# A nanobody against the ParE toxin

The target is ParE from an unclassified Butyrivibrio, the toxin of the type II toxin-antitoxin system parDE. The sequence used here may represent one domain of the protein.

Target sequence: MNVFEVKATTQAEEQIREIAYHISVTLQAPDAAAAMLDDLDEAFETISKNPERQFLVEEEPWHSEGVRKIKVKNYLVYFWIDIEHAAVQVTGVCYAKRDQKKFLSKMDLH

The site is mostly helical. One stretch runs from E13 to V25 and includes I16, R17, A20 and Y21. Another runs from P30 to S48, where the nonpolar L37, L40 and F44 lie among the acidic D31, D38, D41 and E45. The binder is a nanobody (VHH) of 119 residues, numbered sequentially along the chain rather than by an antibody scheme.

Starting nanobody: QVQLQESGGGLVQAGGSLRLSCAASGISFKYFDGAWYRQTPGKQRERIAIIDKDGNTNYVDSVKGRFTISRDDAKNTMYLQMNSLIPEDTAVYYCNLEYDGRRLFVEFWGRGTQVTVSS

Computed backbone of the complex, before any changes:
């Protein structure tokens, strides 16, 4: 079984922390913030095992760059597959109903 | 943004005691493992005490028996009781919280508090 190491860009790591903060403080739901981290951990497990099953992002240039997405409950996780290092690089984490074109336009790939 | 704020640092004579506190805002301690780190100028930050979310603790040899980490999840606060202080304990002390999942790792850091132990 090929298992890919899951890495995240600095930007994606900050987005995860910001989402946890928003749920915990703004929505006053710290239990839900913990559940969100568990949901993301499961999504990372899925892309570690089956990253090529996830659809490519349709918008250019991300489609040509090989950026893929996985939806987990209310969130989208964007990533690409680093074959050379047997890794997946997570580049973005956001709420799924957010304007995705705007989000992608600001996304760091590295 | 999640904020961890250390307090209780300061100047103390060798043989004395200090109690550091770490208060969190923006996240609940009970879902995370906690730790204290310290750093002296020119050296790497060292983890010296850990307390997991079940309350299990572990320490590096240099502080074992002198320092005690504890948590009060209801007050969203973690503590480090430091006894029998020696000049070698002089450092900036940082609190740390981490989520260490199967594939996801998330951590939060405090800004640090200075502890100075005079001989």
């Amino acid at each position: 079984m090929n298992v890919f190491e899951v890495k995240a860009t600095t930007q994606a790591e900050e987005q995860i922390r910001e989402i946890a903060y928003h749920i915990s403080v703004t929505l006053q739901a710290p239990d839900a913030a913990a559940a969100m981290l568990d949901d993301l951990d499961e999504a990372f497990e899925t892309i570690s095992k089956n990253p090529e099953r996830q659809f490519l992002v349709e918008e250019e240039p991300w489609h040509s760059e090989g950026v893929r997405k996985i939806k987990v409950k209310n969130y989208l996780v964007y990533f690409w597959i680093d074959i050379e290092h047997a890794a997946v690089q997570v580049t973005g984490v956001c709420y799924a109903k957010r304007d995705q074109k705007k989000f992608l336009s600001k996304m760091d790939l590295h | 943004q999640v904020q961890l704020q250390e307090s209780g640092g300061g100047l103390v004579q060798a043989g004395g005691s200090l109690r550091l506190s770490c208060a969190a805002s923006g996240i609940s301690f009970k879902y995370f493992d906690g730790a204290w780190y310290r750093q002296t100028p020119g050296k790497q930050r060292e983890r010296i005490a850990i307390i997991d979310k079940d309350g299990n603790t572990n320490y590096v040899d240099s502080v074992k028996g002198r320092f005690t980490i504890s948590r009060d999840d209801a007050k969203n606060t973690m503590y480090l009781q430091m006894n029998s202080l020696i000049p070698e304990d002089t450092a900036v002390y940082y609190c740390n919280l981490e989520y260490d999942g199967r594939r996801l790792f998330v951590e939060f850091w405090g800004r640090g508090t200075q502890v100075t132990v005079s001989s």

All structures and binding effects described here are computed, and however reasonable they look, none has been measured. Each candidate is made by mutating the working design, the best nanobody so far, and is compared with it.

## CDR1 and the tip of CDR3

The first candidate, F32→W + Y99→N + R103→I, ranks far worse than the starting design. In the starting nanobody, F32 of CDR1 rests on the target's L37. In CDR3, Y99 lies against the target's L37 and D41 and hydrogen-bonds to D38, while R103 reaches along F44, E45 and S48 and forms a salt bridge with E45. The candidate cannot be placed reliably on the target, so its new contacts are unknown. Shortening one side chain and removing the charge of another could both matter, but no single mutation can be blamed. The starting design is retained.

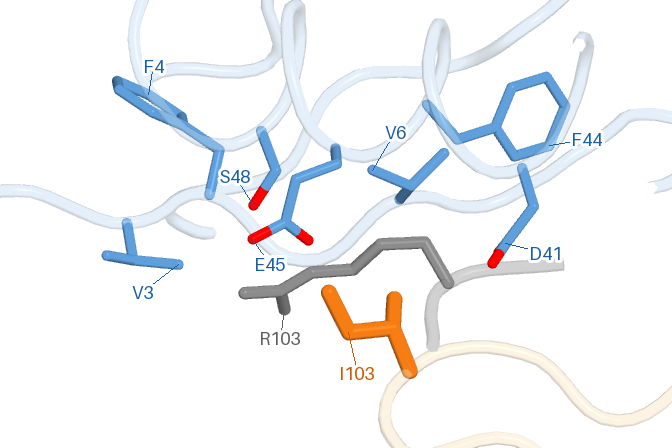
R103→I laid onto the earlier design's pose near the target's D41, F44, E45 and S48, with the old side chain gray, the new one orange and target residues blue. These views use one predicted model apiece and draw its polar contacts as dashes; the text follows the consensus of the predictions, so the two can differ.

With I27→H + K30→Q, both in CDR1, the ranking is about the same. The binder's I27 touches the target's A20, whereas H27 lies against Y21, S24 and V25 and hydrogen-bonds to S24. Position 30 only grazes the target's D31, whether it holds lysine or glutamine. New hydrogen bonds need not bring a net gain, perhaps because polar groups must give up water to form them. Neither mutation is kept.

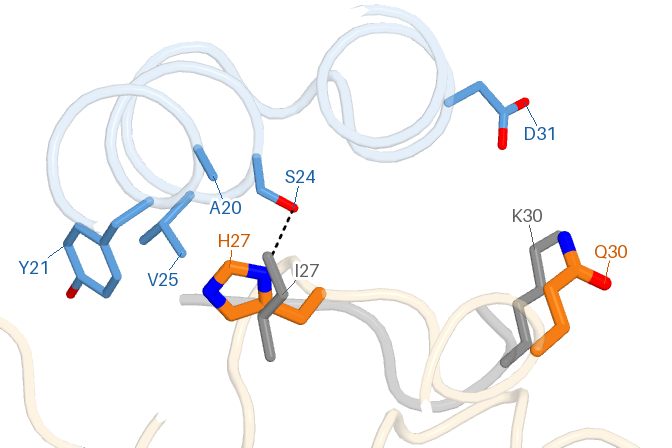
I27→H + K30→Q with the target's A20, Y21, S24, V25 and D31.

The single mutation F32→Y outperforms the starting design in silico. Tyrosine keeps the aromatic ring against the target's L37, and its added hydroxyl has no evident hydrogen-bond partner on the target. The differences appear elsewhere. The binder's S28 now meets the target's P30 and its L104 reaches I16, while its V2 leaves Y21 and its R102 comes near the similarly charged K49. A small adjustment in how the loops sit may explain the gain. This candidate becomes the working design.

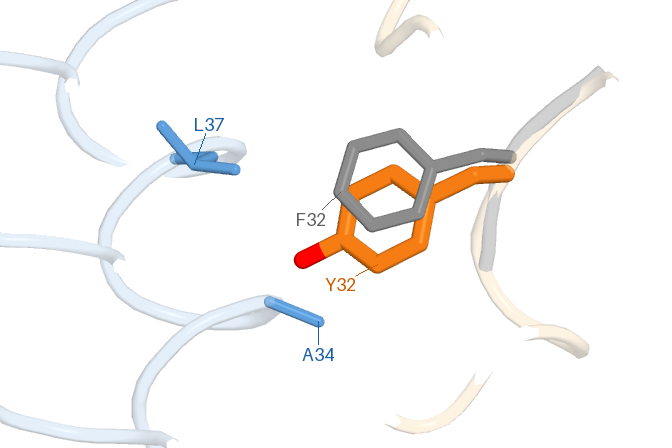
F32→Y beside the target's A34 and L37.

The predicted effect of Y32→V + R103→I is strongly negative. Valine at 32 has no lasting contact with the target, presumably being too short to reach L37. I103 keeps the backbone hydrogen bond to the target's D41 and touches V6, F44 and E45, but it loses arginine's salt bridge to E45 and hydrogen bond to S48. The binder's Y99 also slips off D41, and its L104 off I16. Either mutation could account for the decline, and the working design keeps Y32 and R103.

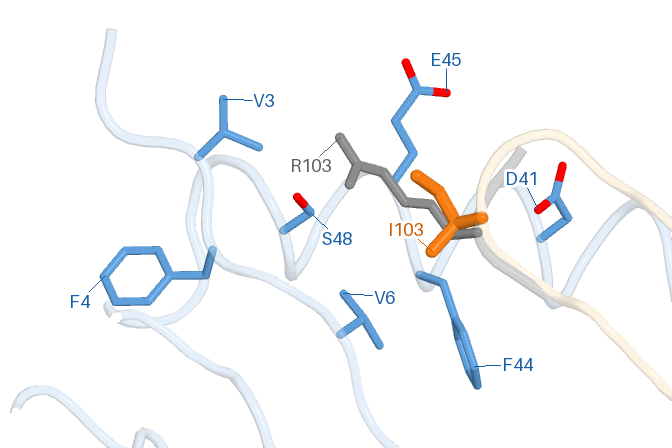
R103→I among the target's V6, D41, F44, E45 and S48.

## Along CDR3 and into the body of the nanobody

S28→A + V106→I + E107→Q ranks better. In CDR1, A28 stays against the target's P30, as serine did. In CDR3, V106 touches only the target's R17, while the slightly larger I106 also reaches E13 and I16, although the binder's L104 gives up its own contact with I16. Q107 makes a backbone hydrogen bond to the target's R17, which E107 only brushed. Broader nonpolar packing and the loss of a negative charge near an acidic surface are both plausible benefits, but their shares cannot be separated. All three mutations enter the working design.

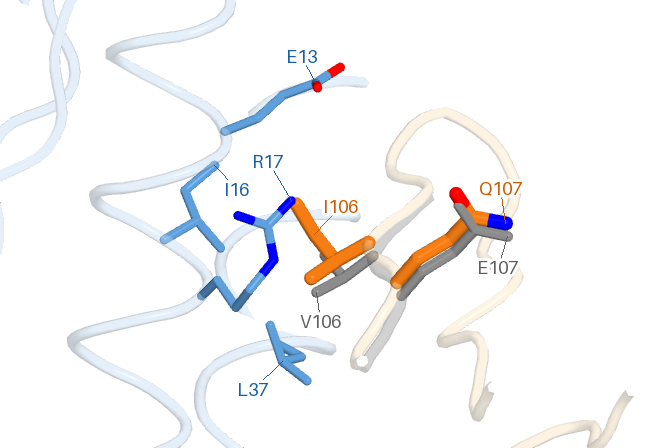
V106→I + E107→Q with the target's E13, I16, R17 and L37.

R102→P, in CDR3, underperforms in silico. The binder's R102 makes a backbone hydrogen bond to the target's D41 and a salt bridge with E45, at the price of lying near K49. Proline loses both bonds and keeps only a marginal contact with D41. It has no positive charge and no backbone NH to donate, and its ring restricts the shape of the loop. The binder's L104 also loses the target's L40, which suggests that the disturbance spreads. R102 stays.

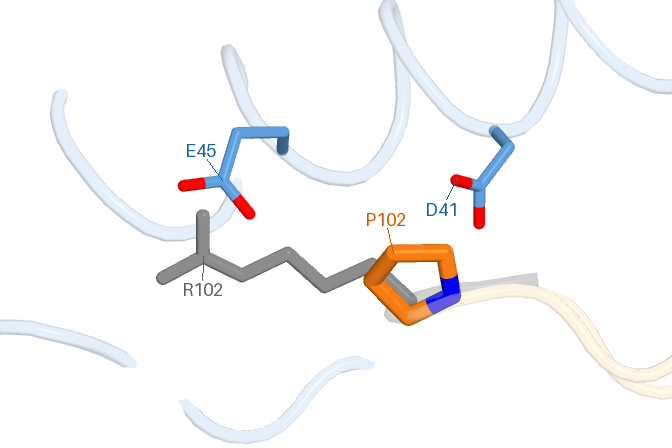
R102→P next to the target's D41 and E45.

G34→A is predicted to be harmless, with essentially no change in rank. Neither glycine nor alanine at this CDR1 position makes persistent contact with the target. The nanobody seems to have room for the extra methyl group but gains nothing from it, so the mutation is not adopted.

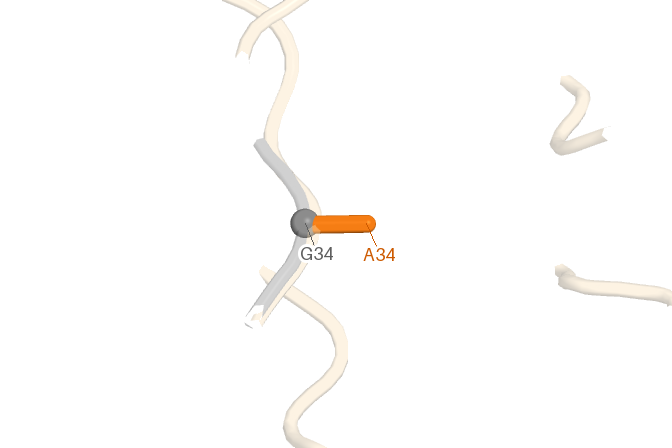
G34→A, with no target residue close enough to be drawn.

The pair K30→S + Y99→E ranks far worse. The binder's K30 is at most a glancing neighbor of the target's D31, but its Y99 lies across L37, D38 and D41 and hydrogen-bonds to D38. No dependable binding pose emerges for the candidate. Glutamate at 99 is the likelier cause, since it would replace an aromatic ring with a negative charge beside two aspartates, though a contribution from S30 cannot be excluded. The working design is unchanged.

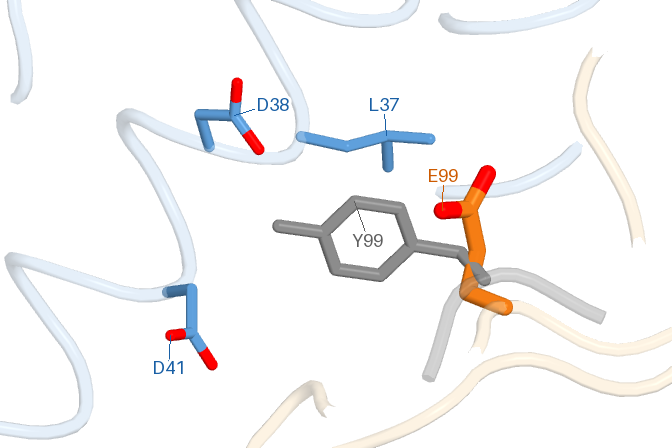
Y99→E with the target's L37, D38 and D41.

Y99→R + I106→R is predicted to be very harmful. Again the model finds no convincing placement. Arginine at 99 might seem a good match for the target's D38 and D41, but it gives up the ring that covers L37. Arginine at 106 would put a positive charge where isoleucine fits against the target's I16 and the positively charged R17. Either change may be responsible, and both are discarded.

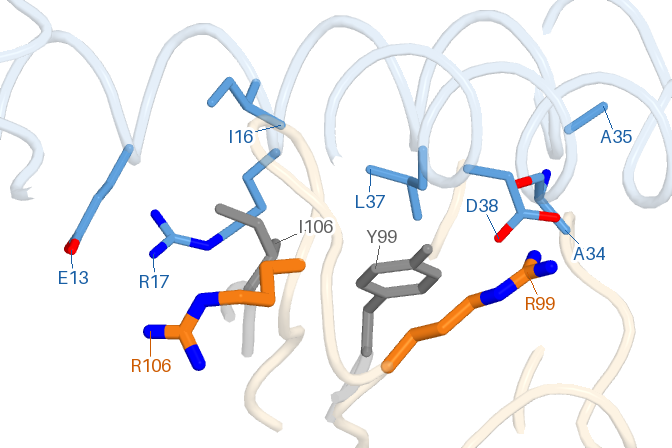
Y99→R + I106→R laid onto the earlier design's pose, with the target's E13, I16, R17, L37 and D38.

On its own, F108→R has a large negative predicted effect. The binder's F108, at the end of CDR3, lies on the target's R17 and A20. R108 still touches R17 and even hydrogen-bonds to its backbone, but it leaves A20 and brings two positive charges together. Farther along the interface, the binder's L104 loses the target's L40. An aromatic ring can lie against an arginine without repulsion, which probably explains why phenylalanine suits this spot better. F108 is retained.

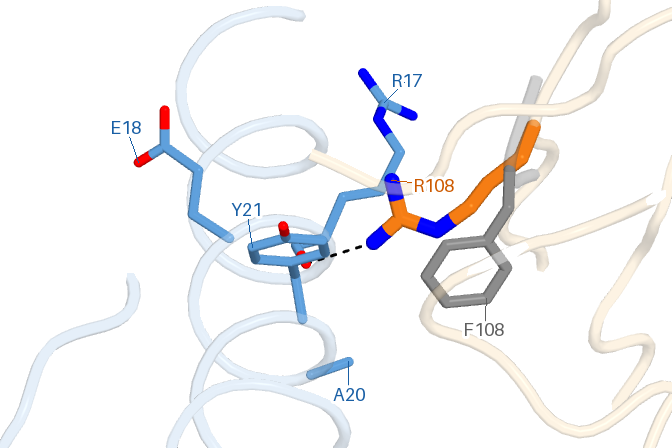
F108→R near the target's R17, E18, A20 and Y21.

Y99→L ranks far below the working design. Leucine could in principle pack against the target's L37, but it is shorter than tyrosine and cannot hydrogen-bond to D38. The candidate has no well-defined pose. Because this mutation stands alone, it shows that nonpolar character is not enough at 99 in these predictions. The ring, the hydroxyl or both appear to be needed, and Y99 stays.

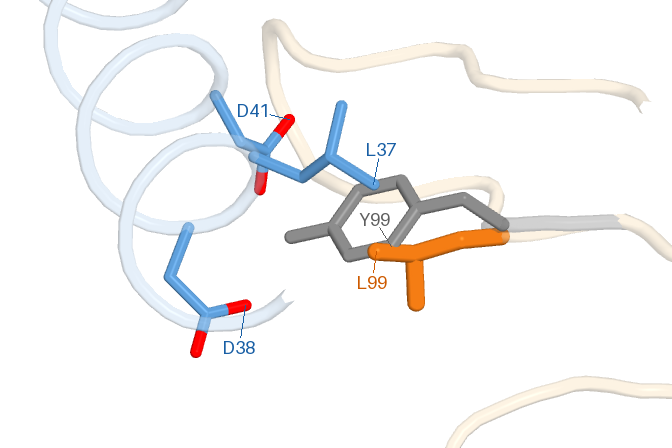
Y99→L laid onto the earlier design's pose beside the target's L37, D38 and D41.

R103→N + I106→W underperforms by a wide margin in silico. Asparagine is neutral and probably too short to reproduce the reach of R103 along the target's F44 to E45 and S48. Tryptophan may be too bulky for the space that I106 fills beside the target's E13, I16 and R17. With no trustworthy pose, both explanations remain conjectures, and neither mutation is carried forward.

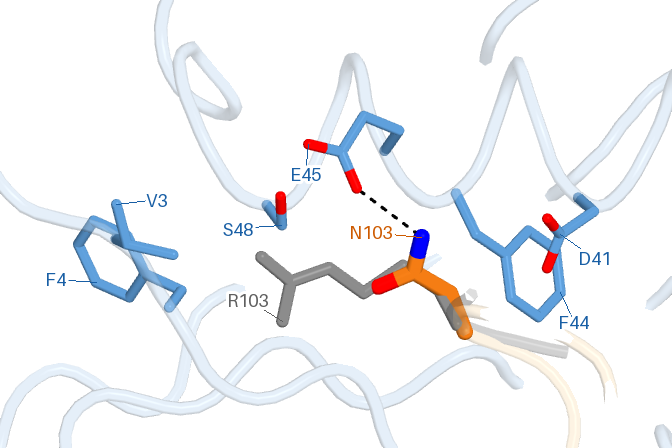
R103→N with the target's D41, F44, E45 and S48.

## The rim and center of the interface

N56→I + D100→K, in CDR2 and CDR3 respectively, is predicted to be helpful. Neither position has a stable contact with the target before or after, so contacts do not explain the result. One possibility is that replacing aspartate with lysine makes CDR3 more compatible with the acidic surface it faces, but an effect of I56 is also possible. Both mutations join the working design.

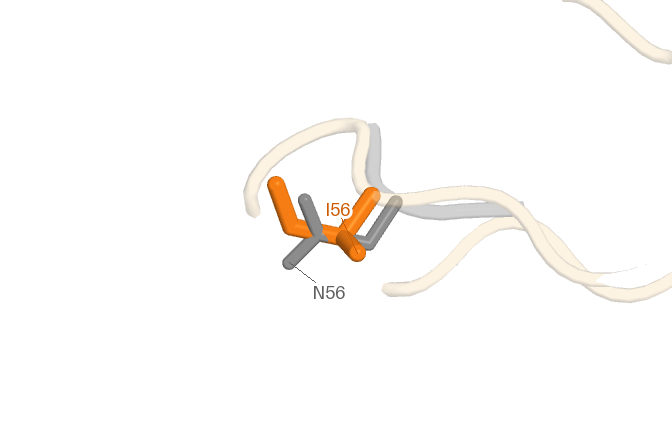
N56→I, with no target residue near enough to be shown.

For G101→D, the ranking is far worse. The binder's G101 sits at the tip of CDR3, just grazing the target's D41, and the aspartate variant cannot be positioned with confidence. A carboxylate here would likely be repelled by the target's D38 and D41. Glycine may also permit a backbone turn that other residues adopt less easily. G101 is kept.

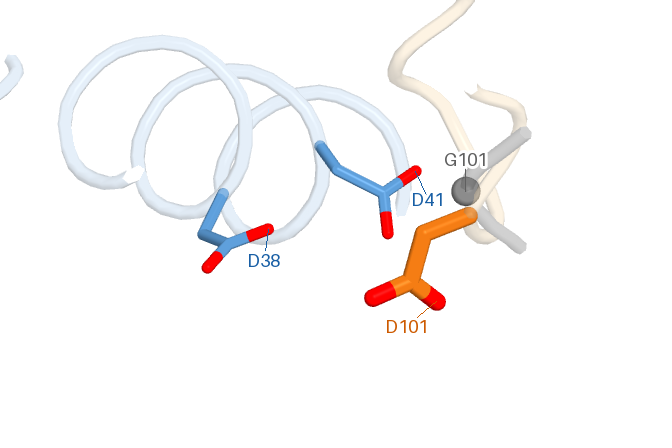
G101→D laid onto the earlier design's pose near the target's D38 and D41.

D33→N + D52→T, in CDR1 and CDR2, has a neutral predicted effect. Both positions stay out of regular contact with the target. Two negative charges disappear without benefit, which suggests that the location of a charge matters more than the nanobody's net charge. The working design remains as it was.

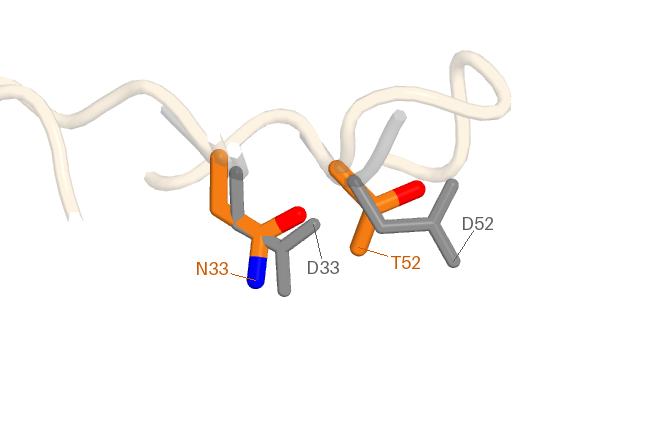
D33→N + D52→T, with no target residue close enough to be drawn.

A28→V + Y99→N + L104→D ranks far worse. In the working design, A28 touches the target's P30 and Y99 engages L37 and D38. The binder's L104 nestles among the target's L37, L40, D41 and F44, with a backbone hydrogen bond to D41. Aspartate would place a charge in this largely nonpolar patch, right beside another aspartate, while N99 would remove the tyrosine ring. No reliable pose is found, and the three effects cannot be told apart. The candidate is set aside.

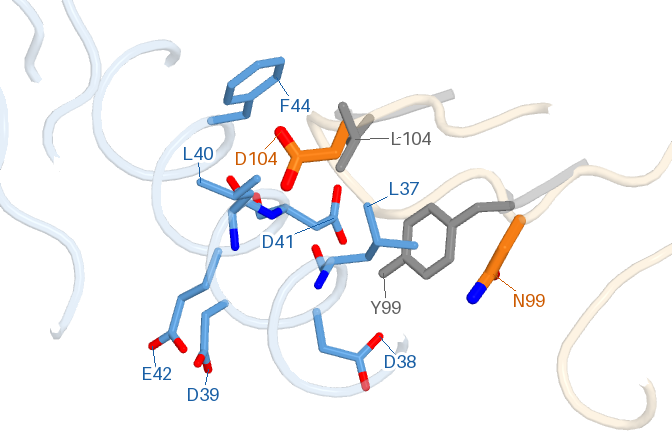
L104→D + Y99→N laid onto the earlier design's pose, with the target's L37, D38, L40, D41 and F44.

## The resulting interface

The best design overall carries S28→A + F32→Y + N56→I + D100→K + V106→I + E107→Q. It ranks far better than the starting nanobody, and its interface is predicted with confidence.

Final nanobody: QVQLQESGGGLVQAGGSLRLSCAASGIAFKYYDGAWYRQTPGKQRERIAIIDKDGITNYVDSVKGRFTISRDDAKNTMYLQMNSLIPEDTAVYYCNLEYKGRRLFIQFWGRGTQVTVSS

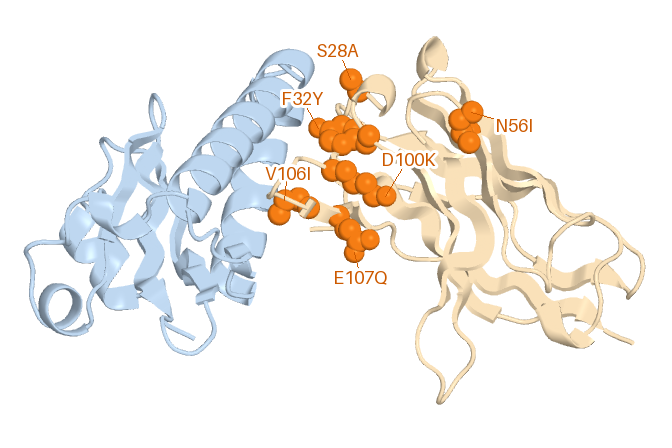
The whole final complex, with the target pale blue, the binder pale orange and the side chains that differ from the start shown as orange spheres.

The predictions favor a binder whose CDR3 spans both helical stretches. On the acidic side, they favor tyrosine at 99 to cover the target's L37 and hydrogen-bond to D38, glycine at 101, and arginines at 102 and 103 to pair with E45. The backbone of binder residues 102 to 104 hydrogen-bonds to the target's D41, and leucine at 104 fills the patch formed by L37, L40 and F44. On the other side, they favor a medium-sized nonpolar residue at 106 against the target's I16 and an aromatic ring at 108 against R17 and A20. The evidence is most direct for 99, 101, 102 and 108, each of which was mutated alone.

CDR1 supports this arrangement, with tyrosine preferred at 32 against the target's L37, Y31 bonded to D31 and a small residue at 28 beside P30. The changes to avoid, according to the predictions, are replacing Y99, adding a negative charge near the target's D38 and D41, putting proline at 102, and setting a positive charge against the target's R17.